# Side-chain changes in an antibody Fv against an MPN domain protein

The target was an MPN domain-containing protein from Sphingomonadaceae, possibly a single domain of it: MADVETLRVIHIDAAGGVIAVEDYPGNASAVALPLRRVIGDALRLDTRGLILSHNHPGGDPQPSAADRAATSLLARVAAALGIRVHDHLIRGGGRCVSFRQLGLL

The starting binder was an antibody Fv: VH: EVQLQESGAELMKPGASVKISCKATGYSITDGKMEWIKQRPGHSLEWIGEINAKLNTIYYNEKVKGKVTFTADASSNTAYMQLSSLTSEDSAVYYCARNGLLDDYWGQGTTLTVSS VL: DIELTQSPATLSVTPGDSVSLSCRASQSVYMLLHWYQQKSHESPRLLIKYASTLESGIPSRFSGSGSGTDFTLSINSVETEDFGVYFCQQDILFYDTFGGGTKLDIK

The predicted pose of the binder on its target:
Amino acid sequence: MADVETLRVIHIDAAGGVIAVEDYPGNASAVALPLRRVIGDALRLDTRGLILSHNHPGGDPQPSAADRAATSLLARVAAALGIRVHDHLIRGGGRCVSFRQLGLL
Amino acid sequence: EVQLQESGAELMKPGASVKISCKATGYSITDGKMEWIKQRPGHSLEWIGEINAKLNTIYYNEKVKGKVTFTADASSNTAYMQLSSLTSEDSAVYYCARNGLLDDYWGQGTTLTVSS
Amino acid sequence: DIELTQSPATLSVTPGDSVSLSCRASQSVYMLLHWYQQKSHESPRLLIKYASTLESGIPSRFSGSGSGTDFTLSINSVETEDFGVYFCQQDILFYDTFGGGTKLDIK
């Protein structure tokens, strides 16, 4: 159970207030499952901004190729809908890295 | 309407194990997460971890891996934290809580004293 | 892990004074920072969620501000019931951390 990657998505309104925090269990494919659910929830909530975070149970917080591809795709789709992806944070081995600080957003 | 009721104070010897319960009323523990927090006298709050029965996930603070085990029993609507190999460092008040998202509910705290 | 540093450790004031308590995060937690009050022998009580949102039932003399790494809890005109310890907490990742606390004492 604790070995499963979980994605947390923080939904922010136009005024910068937090609307909701949603957790999505399991690994996302580079393309499919969390994108549809995340975008669907964002449209239902009238989300204007997203902050993503997830964990690497293996202890290395560096983004995988799949993490980079999935995040890039989500950010592109969100942008087309007027939604900004502010950052994506990864926790591993008591460390944390930021996609924005790495220049990946 | 939501209430978290913890088990009573415990006096234990070093090396023993103890199981602290947290019974929820006013909601189902299968609908979300339960957090566990430690507070030694005169110290800050220390997050032990969480169990999320909705997502079937458990997260432990790295400092307590191997010492702590979380379980939940849906039929009794009760979450449990087991501490093993007790030492004097485990003497503290332990809280169960549902907080930090949209709700703020805390148990009353369970005082654990470990002495020889 | 994200460290939260609270200052000052202790603050002695007279009822009627206005005070500000500081919490600094080692990396950005955006607005996912919360403030709790704990009185002696009680469970913590949430005051402010998401940096600046006052929890229902909390007096309006409490307010929160900041985002990213620097956050402030302000109390306008401290009342005798406000003495106790104040903790900040972050929950942006799948672990929580608490600050060391600021004790608000009567002078």

HC and LC denote the binder's heavy and light chains, each numbered sequentially rather than by an antibody scheme. None of these binders was made or tested; all structures and binding outcomes were computed.

The site lay mostly on the target's strands. LC Y30, M31, L32 and Y50 covered a hydrophobic patch formed by target I10, I12, V18 and I51. The third LC binding loop, CDR-L3, reached target R8, L89 and R91, while HC L55 and Y59 met target D23, P25 and T6.

## HC I58V

The binder bearing HC I58V was predicted to perform about like the starting design, which remained the current lead. Isoleucine had only grazed target M1 and A2, and the shorter valine made no stable contact, so there was probably little to lose.

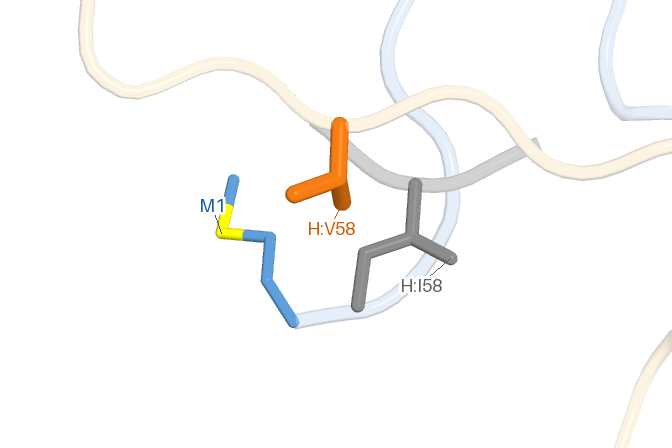
HC I58V near target M1, with the old side chain gray, the new one orange and the target blue. Dashes in these pictures mark polar contacts in a single prediction; the text goes by what most predictions agree on, which may be fewer bonds.

## LC Y50H, L93Q, F94Y and Y95S

Four changes were made together: LC Y50H, L93Q, F94Y and Y95S. The predicted outcome for binding was a decline. The original residues had rested against target side chains including V18, L89, R8 and R91. The variant could not be placed reliably, and although lost hydrophobic packing was a plausible cause, no single change could be blamed.

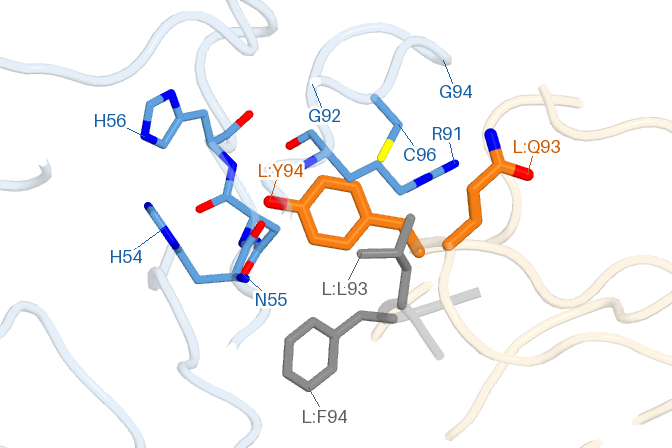
LC F94Y and L93Q, laid onto the earlier pose near target H54, N55, R91 and C96.

## HC N56G, L101F and L102Y with LC L93Q

What HC N56G, L101F and L102Y did with LC L93Q was boost predicted binding, and this variant became the current lead. HC F101 lay across target V18, I19, A20 and V21, a nonpolar stretch suited to an aromatic ring, where leucine had made no lasting contact. HC G56 and Y102 did not engage the target. LC Q93 kept only the leucine's contact with target R91, and the salt bridge from LC D1 to that arginine disappeared. The new ring may have helped, but it was not tried alone.

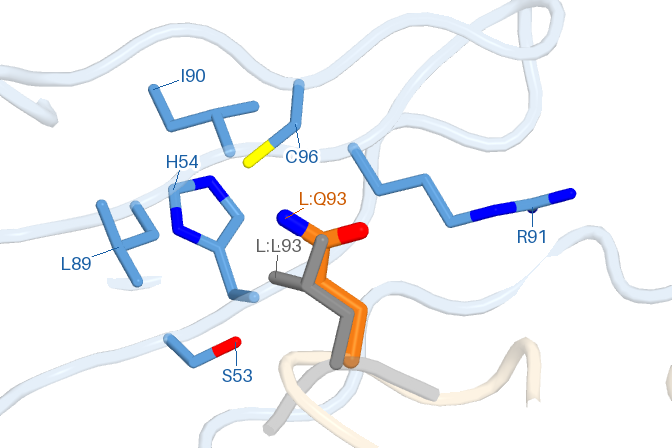
LC L93Q among target S53, H54, L89, R91 and C96.

## LC Y30N

LC Y30N, within CDR-L1, was predicted to strongly disfavor binding. Tyrosine had packed against target I51, D87 and L89 while hydrogen-bonding to D87. No dependable pose emerged with asparagine, which was probably too short to do both jobs.

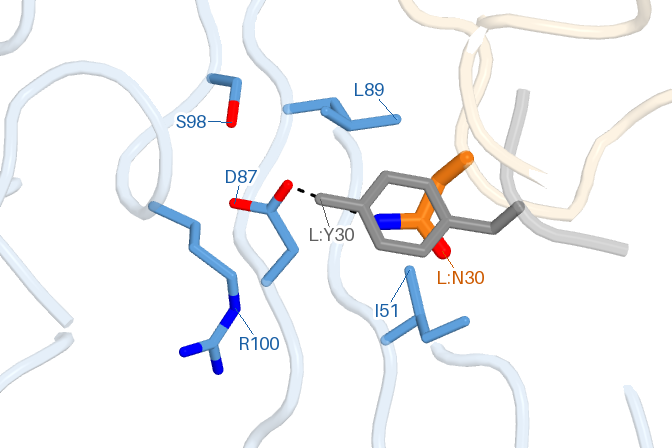
LC Y30N beside target I51, D87 and L89.

## LC T53K

The LC T53K variant's predicted affinity was higher than that of the current lead, so the change was carried forward. Neither threonine nor lysine held a contact with the target. Elsewhere, HC E62 and LC D1 gained salt bridges to target R91, and the LC Q93 backbone gained a hydrogen bond to target R8. The benefit therefore appeared indirect.

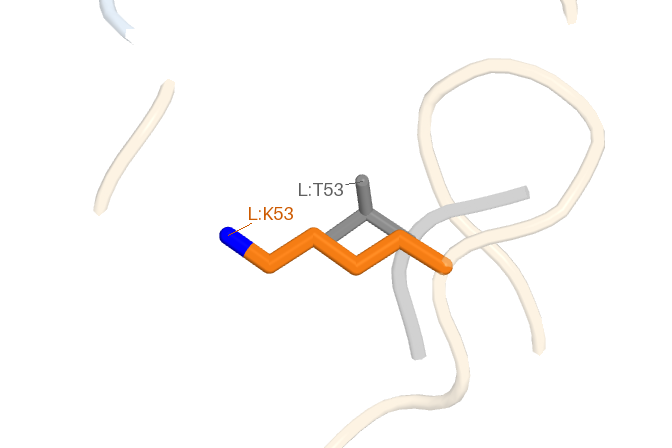
LC T53K, with no target residue close enough to draw.

## HC F101Y with LC D91S, Q93N and F94W

The binder was modified through HC F101Y and LC D91S, Q93N and F94W, and its predicted affinity fell sharply. HC Y101 hydrogen-bonded to the target V18 backbone but left A20. LC S91 preserved a backbone bond to target R8, whereas LC N93 lost its hold on target R8 and C96. LC W94 no longer touched target L7, and the HC E62 salt bridge broke. These losses may have outweighed the new bond, though their shares could not be separated.

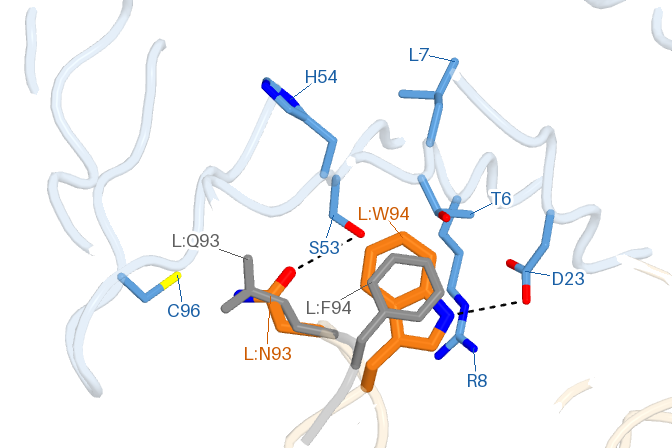
LC F94W and Q93N near target T6, L7, R8, D23 and C96.

## HC G56A and F101L with LC D91N and F94I

The binder bearing HC G56A and F101L with LC D91N and F94I performed much like the current lead in the predictions and was not adopted. HC A56 made no steady contact, and LC N91 kept the backbone bond to target R8. Packing shrank to target I19 for HC L101 and to target T6 for LC I94. The contacts did not explain why these losses were tolerated.

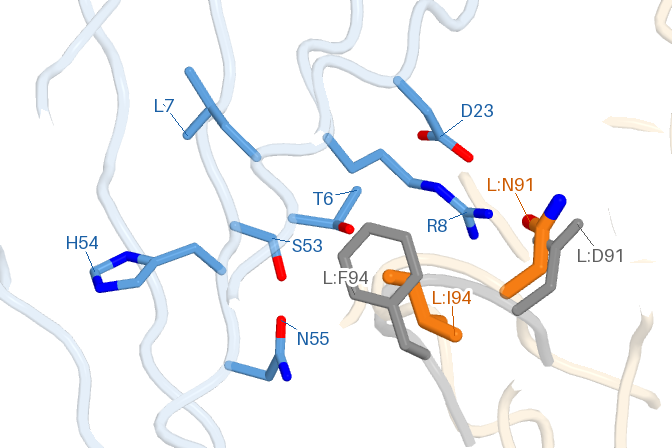
LC F94I and D91N near target T6, L7, R8 and D23.

## LC Y95R

One change was made, LC Y95R, and the predicted outcome was a large improvement in binding. This variant became the current lead. Tyrosine had leaned on target R91, yet arginine found no stable partner on the target. HC F101 now reached target V21, LC I2 packed against target C96, and LC Q27 hydrogen-bonded to that cysteine's backbone. The salt bridges from HC E62 and LC D1 to target R91 were lost. The change may have let CDR-L3 and its neighbors settle into a better fit.

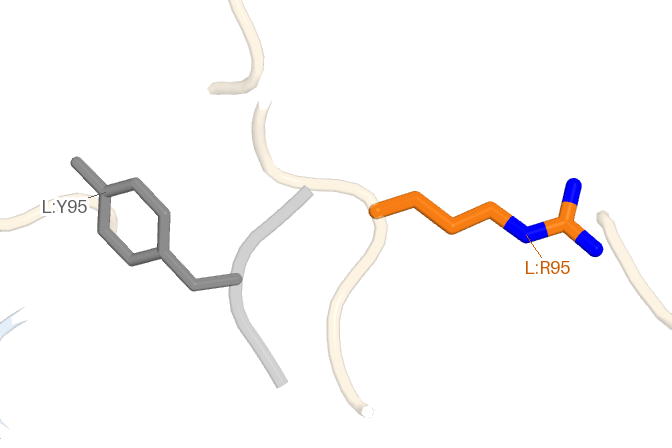
LC Y95R, with the old binder laid onto the new pose and no target residue close enough to draw.

## LC Y50N

What LC Y50N did was greatly reduce predicted binding. The ring had spanned target V18 and V21, while asparagine reached only V18. LC M31 also left target I51, and LC I2 and Q27 left target C96. A small amide was probably poor cover for two valines, and a regained LC D1 salt bridge did not compensate.

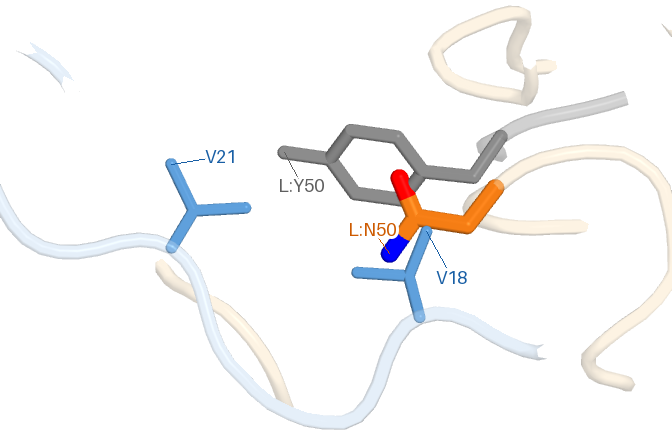
LC Y50N beside target V18 and V21.

## LC Q93L

LC Q93L, restoring the starting residue within CDR-L3, strongly disfavored modelled binding. In the current lead, glutamine hydrogen-bonded to target S53 and N55 and to the backbone of target T6 and H54. Leucine, whose side chain cannot form such bonds, packed against target L89, R91 and C96 instead. This isolated change suggested that the polar network was worth more than the packing in this background.

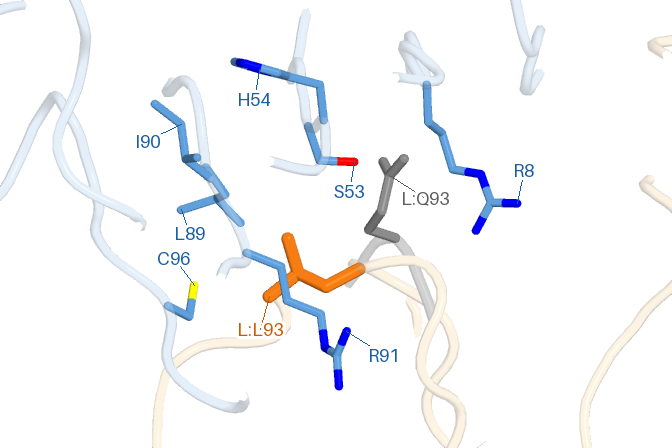
LC Q93L among target S53, H54, L89, R91 and C96.

## LC D96T

Compared with the current lead, the LC D96T variant had a far lower computed affinity. Aspartate had formed a salt bridge with target R91, which neutral threonine could not replace. LC I92 also lost its packing and backbone bond to that arginine, suggesting that the charge pair helped organize nearby contacts.

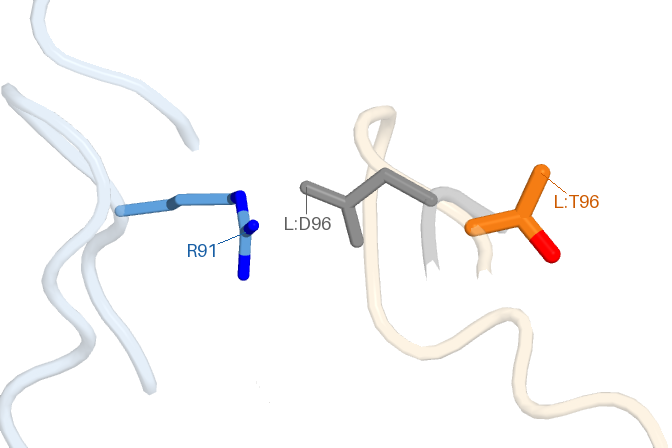
LC D96T near target R91.

## HC A53L and F101Y with LC M31V and Q93I

Through HC A53L and F101Y and LC M31V and Q93I, the binder's predicted affinity fell steeply. HC position 53 stayed out of contact, and HC Y101 added hydrogen bonds to the backbone of target V18 and I19. However, LC V31 only skimmed the surface where methionine had packed against target I12, V18 and I51, and LC I93 lacked glutamine's polar network. Either LC change could have been costly.

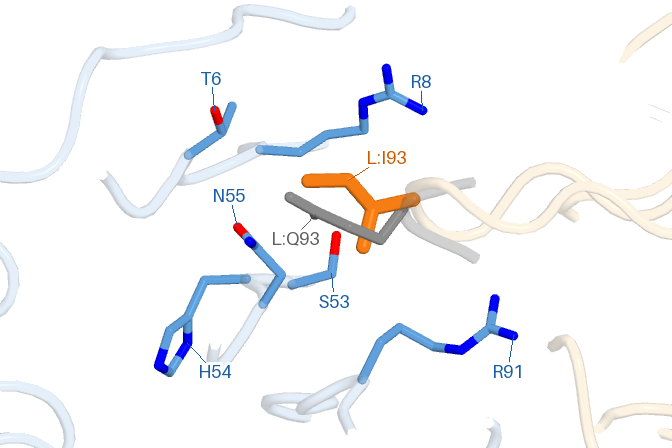
LC Q93I among target T6, R8, S53, H54, N55 and R91.

## LC D96E

The binder bearing LC D96E was predicted to underperform the current lead by a wide margin. Glutamate kept the charge but lost the salt bridge to target R91, and the bridge from LC D91 to target R8 went too. Taken with the threonine result, this suggested that side-chain length mattered as well as charge.

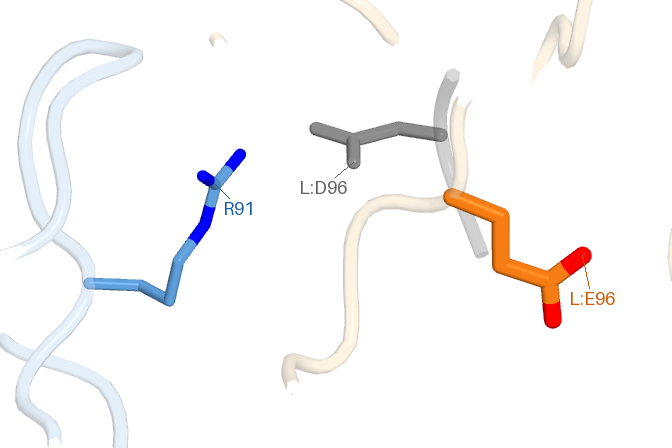
LC D96E near target R91.

## LC L32E

The change LC L32E was made, and the predicted outcome was a large decline in binding. Leucine had sat against target I10, and the variant's placement was uncertain. Burying a carboxylate against a nonpolar side chain would be expected to cost hydration without supplying a partner.

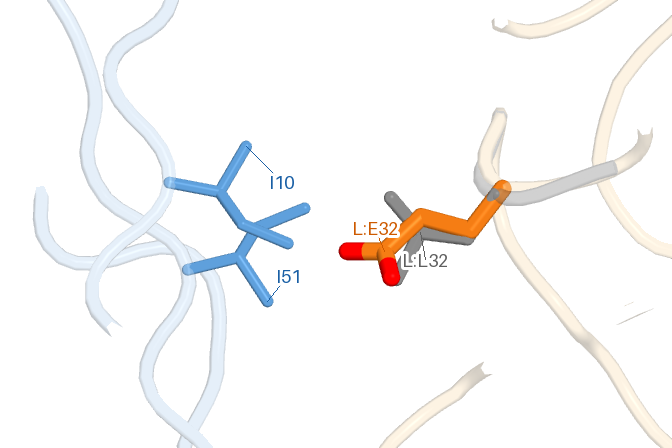
LC L32E, laid onto the earlier pose near target I10 and I51.

## LC Y50F

What LC Y50F did was cut predicted binding severely. Although only a hydroxyl was removed, phenylalanine, like asparagine, kept target V18 and lost V21. LC I92 also let go of target R91. A ring alone seemed insufficient, though no hydrogen bond from the hydroxyl to the target was seen that would explain so large an effect.

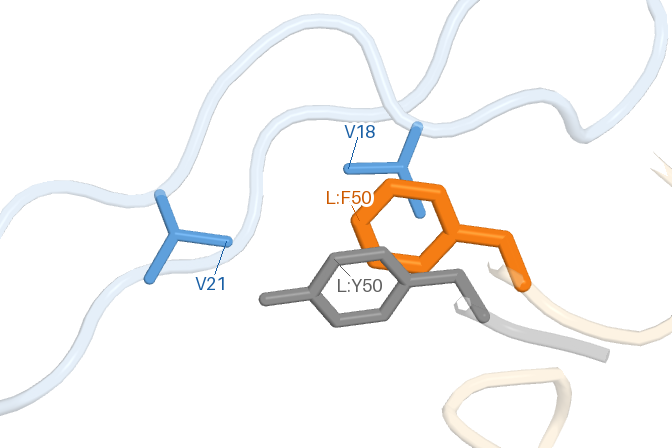
LC Y50F beside target V18 and V21.

## LC Y30L

Within CDR-L1, LC Y30L heavily disfavored computed binding. The variant gave no trustworthy pose. Leucine was hydrophobic enough for target I51 and L89, but it lacked tyrosine's reach and its hydroxyl for target D87, which may explain the loss.

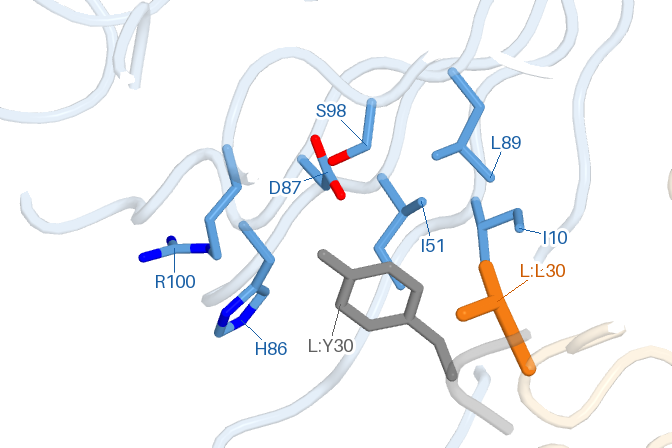
LC Y30L near target I10, I51, D87 and L89.

## LC Y30D

The LC Y30D variant's predicted affinity was far below that of the current lead. Its pose was unresolved, but aspartate would have removed the ring from target I51 and L89 and brought a like charge toward target D87. Since neutral replacements also fared poorly, losing tyrosine was the likelier common cause.

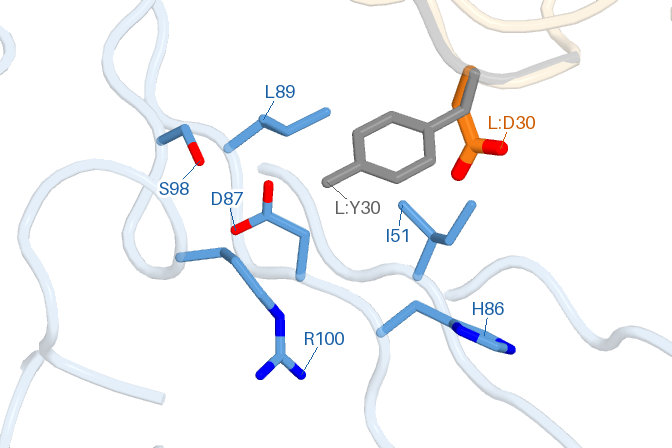
LC Y30D, laid onto the earlier pose near target I51, D87 and L89.

## The final design and what the target wanted

The best design was the lead established by LC Y95R, which also carried HC N56G, L101F and L102Y and LC T53K and L93Q. It was predicted to bind far better than the start, with a confidently modelled interface.

Its sequence was: VH: EVQLQESGAELMKPGASVKISCKATGYSITDGKMEWIKQRPGHSLEWIGEINAKLGTIYYNEKVKGKVTFTADASSNTAYMQLSSLTSEDSAVYYCARNGFYDDYWGQGTTLTVSS VL: DIELTQSPATLSVTPGDSVSLSCRASQSVYMLLHWYQQKSHESPRLLIKYASKLESGIPSRFSGSGSGTDFTLSINSVETEDFGVYFCQQDIQFRDTFGGGTKLDIK

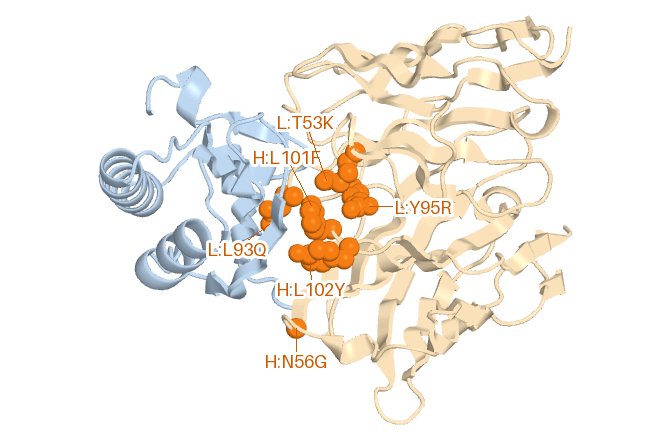
The whole final complex, with the target pale blue, the binder pale orange and side chains that differ from the start as orange spheres.

The predictions favored broad cover of the target's hydrophobic patch: tyrosine at LC 30 for target I51, L89 and neighboring D87, tyrosine at LC 50 for target V18 and V21, and leucine at LC 32 for target I10. LC M31 and HC F101 extended that cover, though neither was examined alone.

At the polar part of the site, they favored glutamine at LC 93 for hydrogen bonds around target S53 to N55, and aspartate specifically at LC 96 for target R91. LC K53 and R95 were favored too, apparently through indirect effects.

The predictions argued against replacing either LC Y30 or Y50, putting an acid at LC 32, making LC 93 hydrophobic, and neutralizing or lengthening LC D96.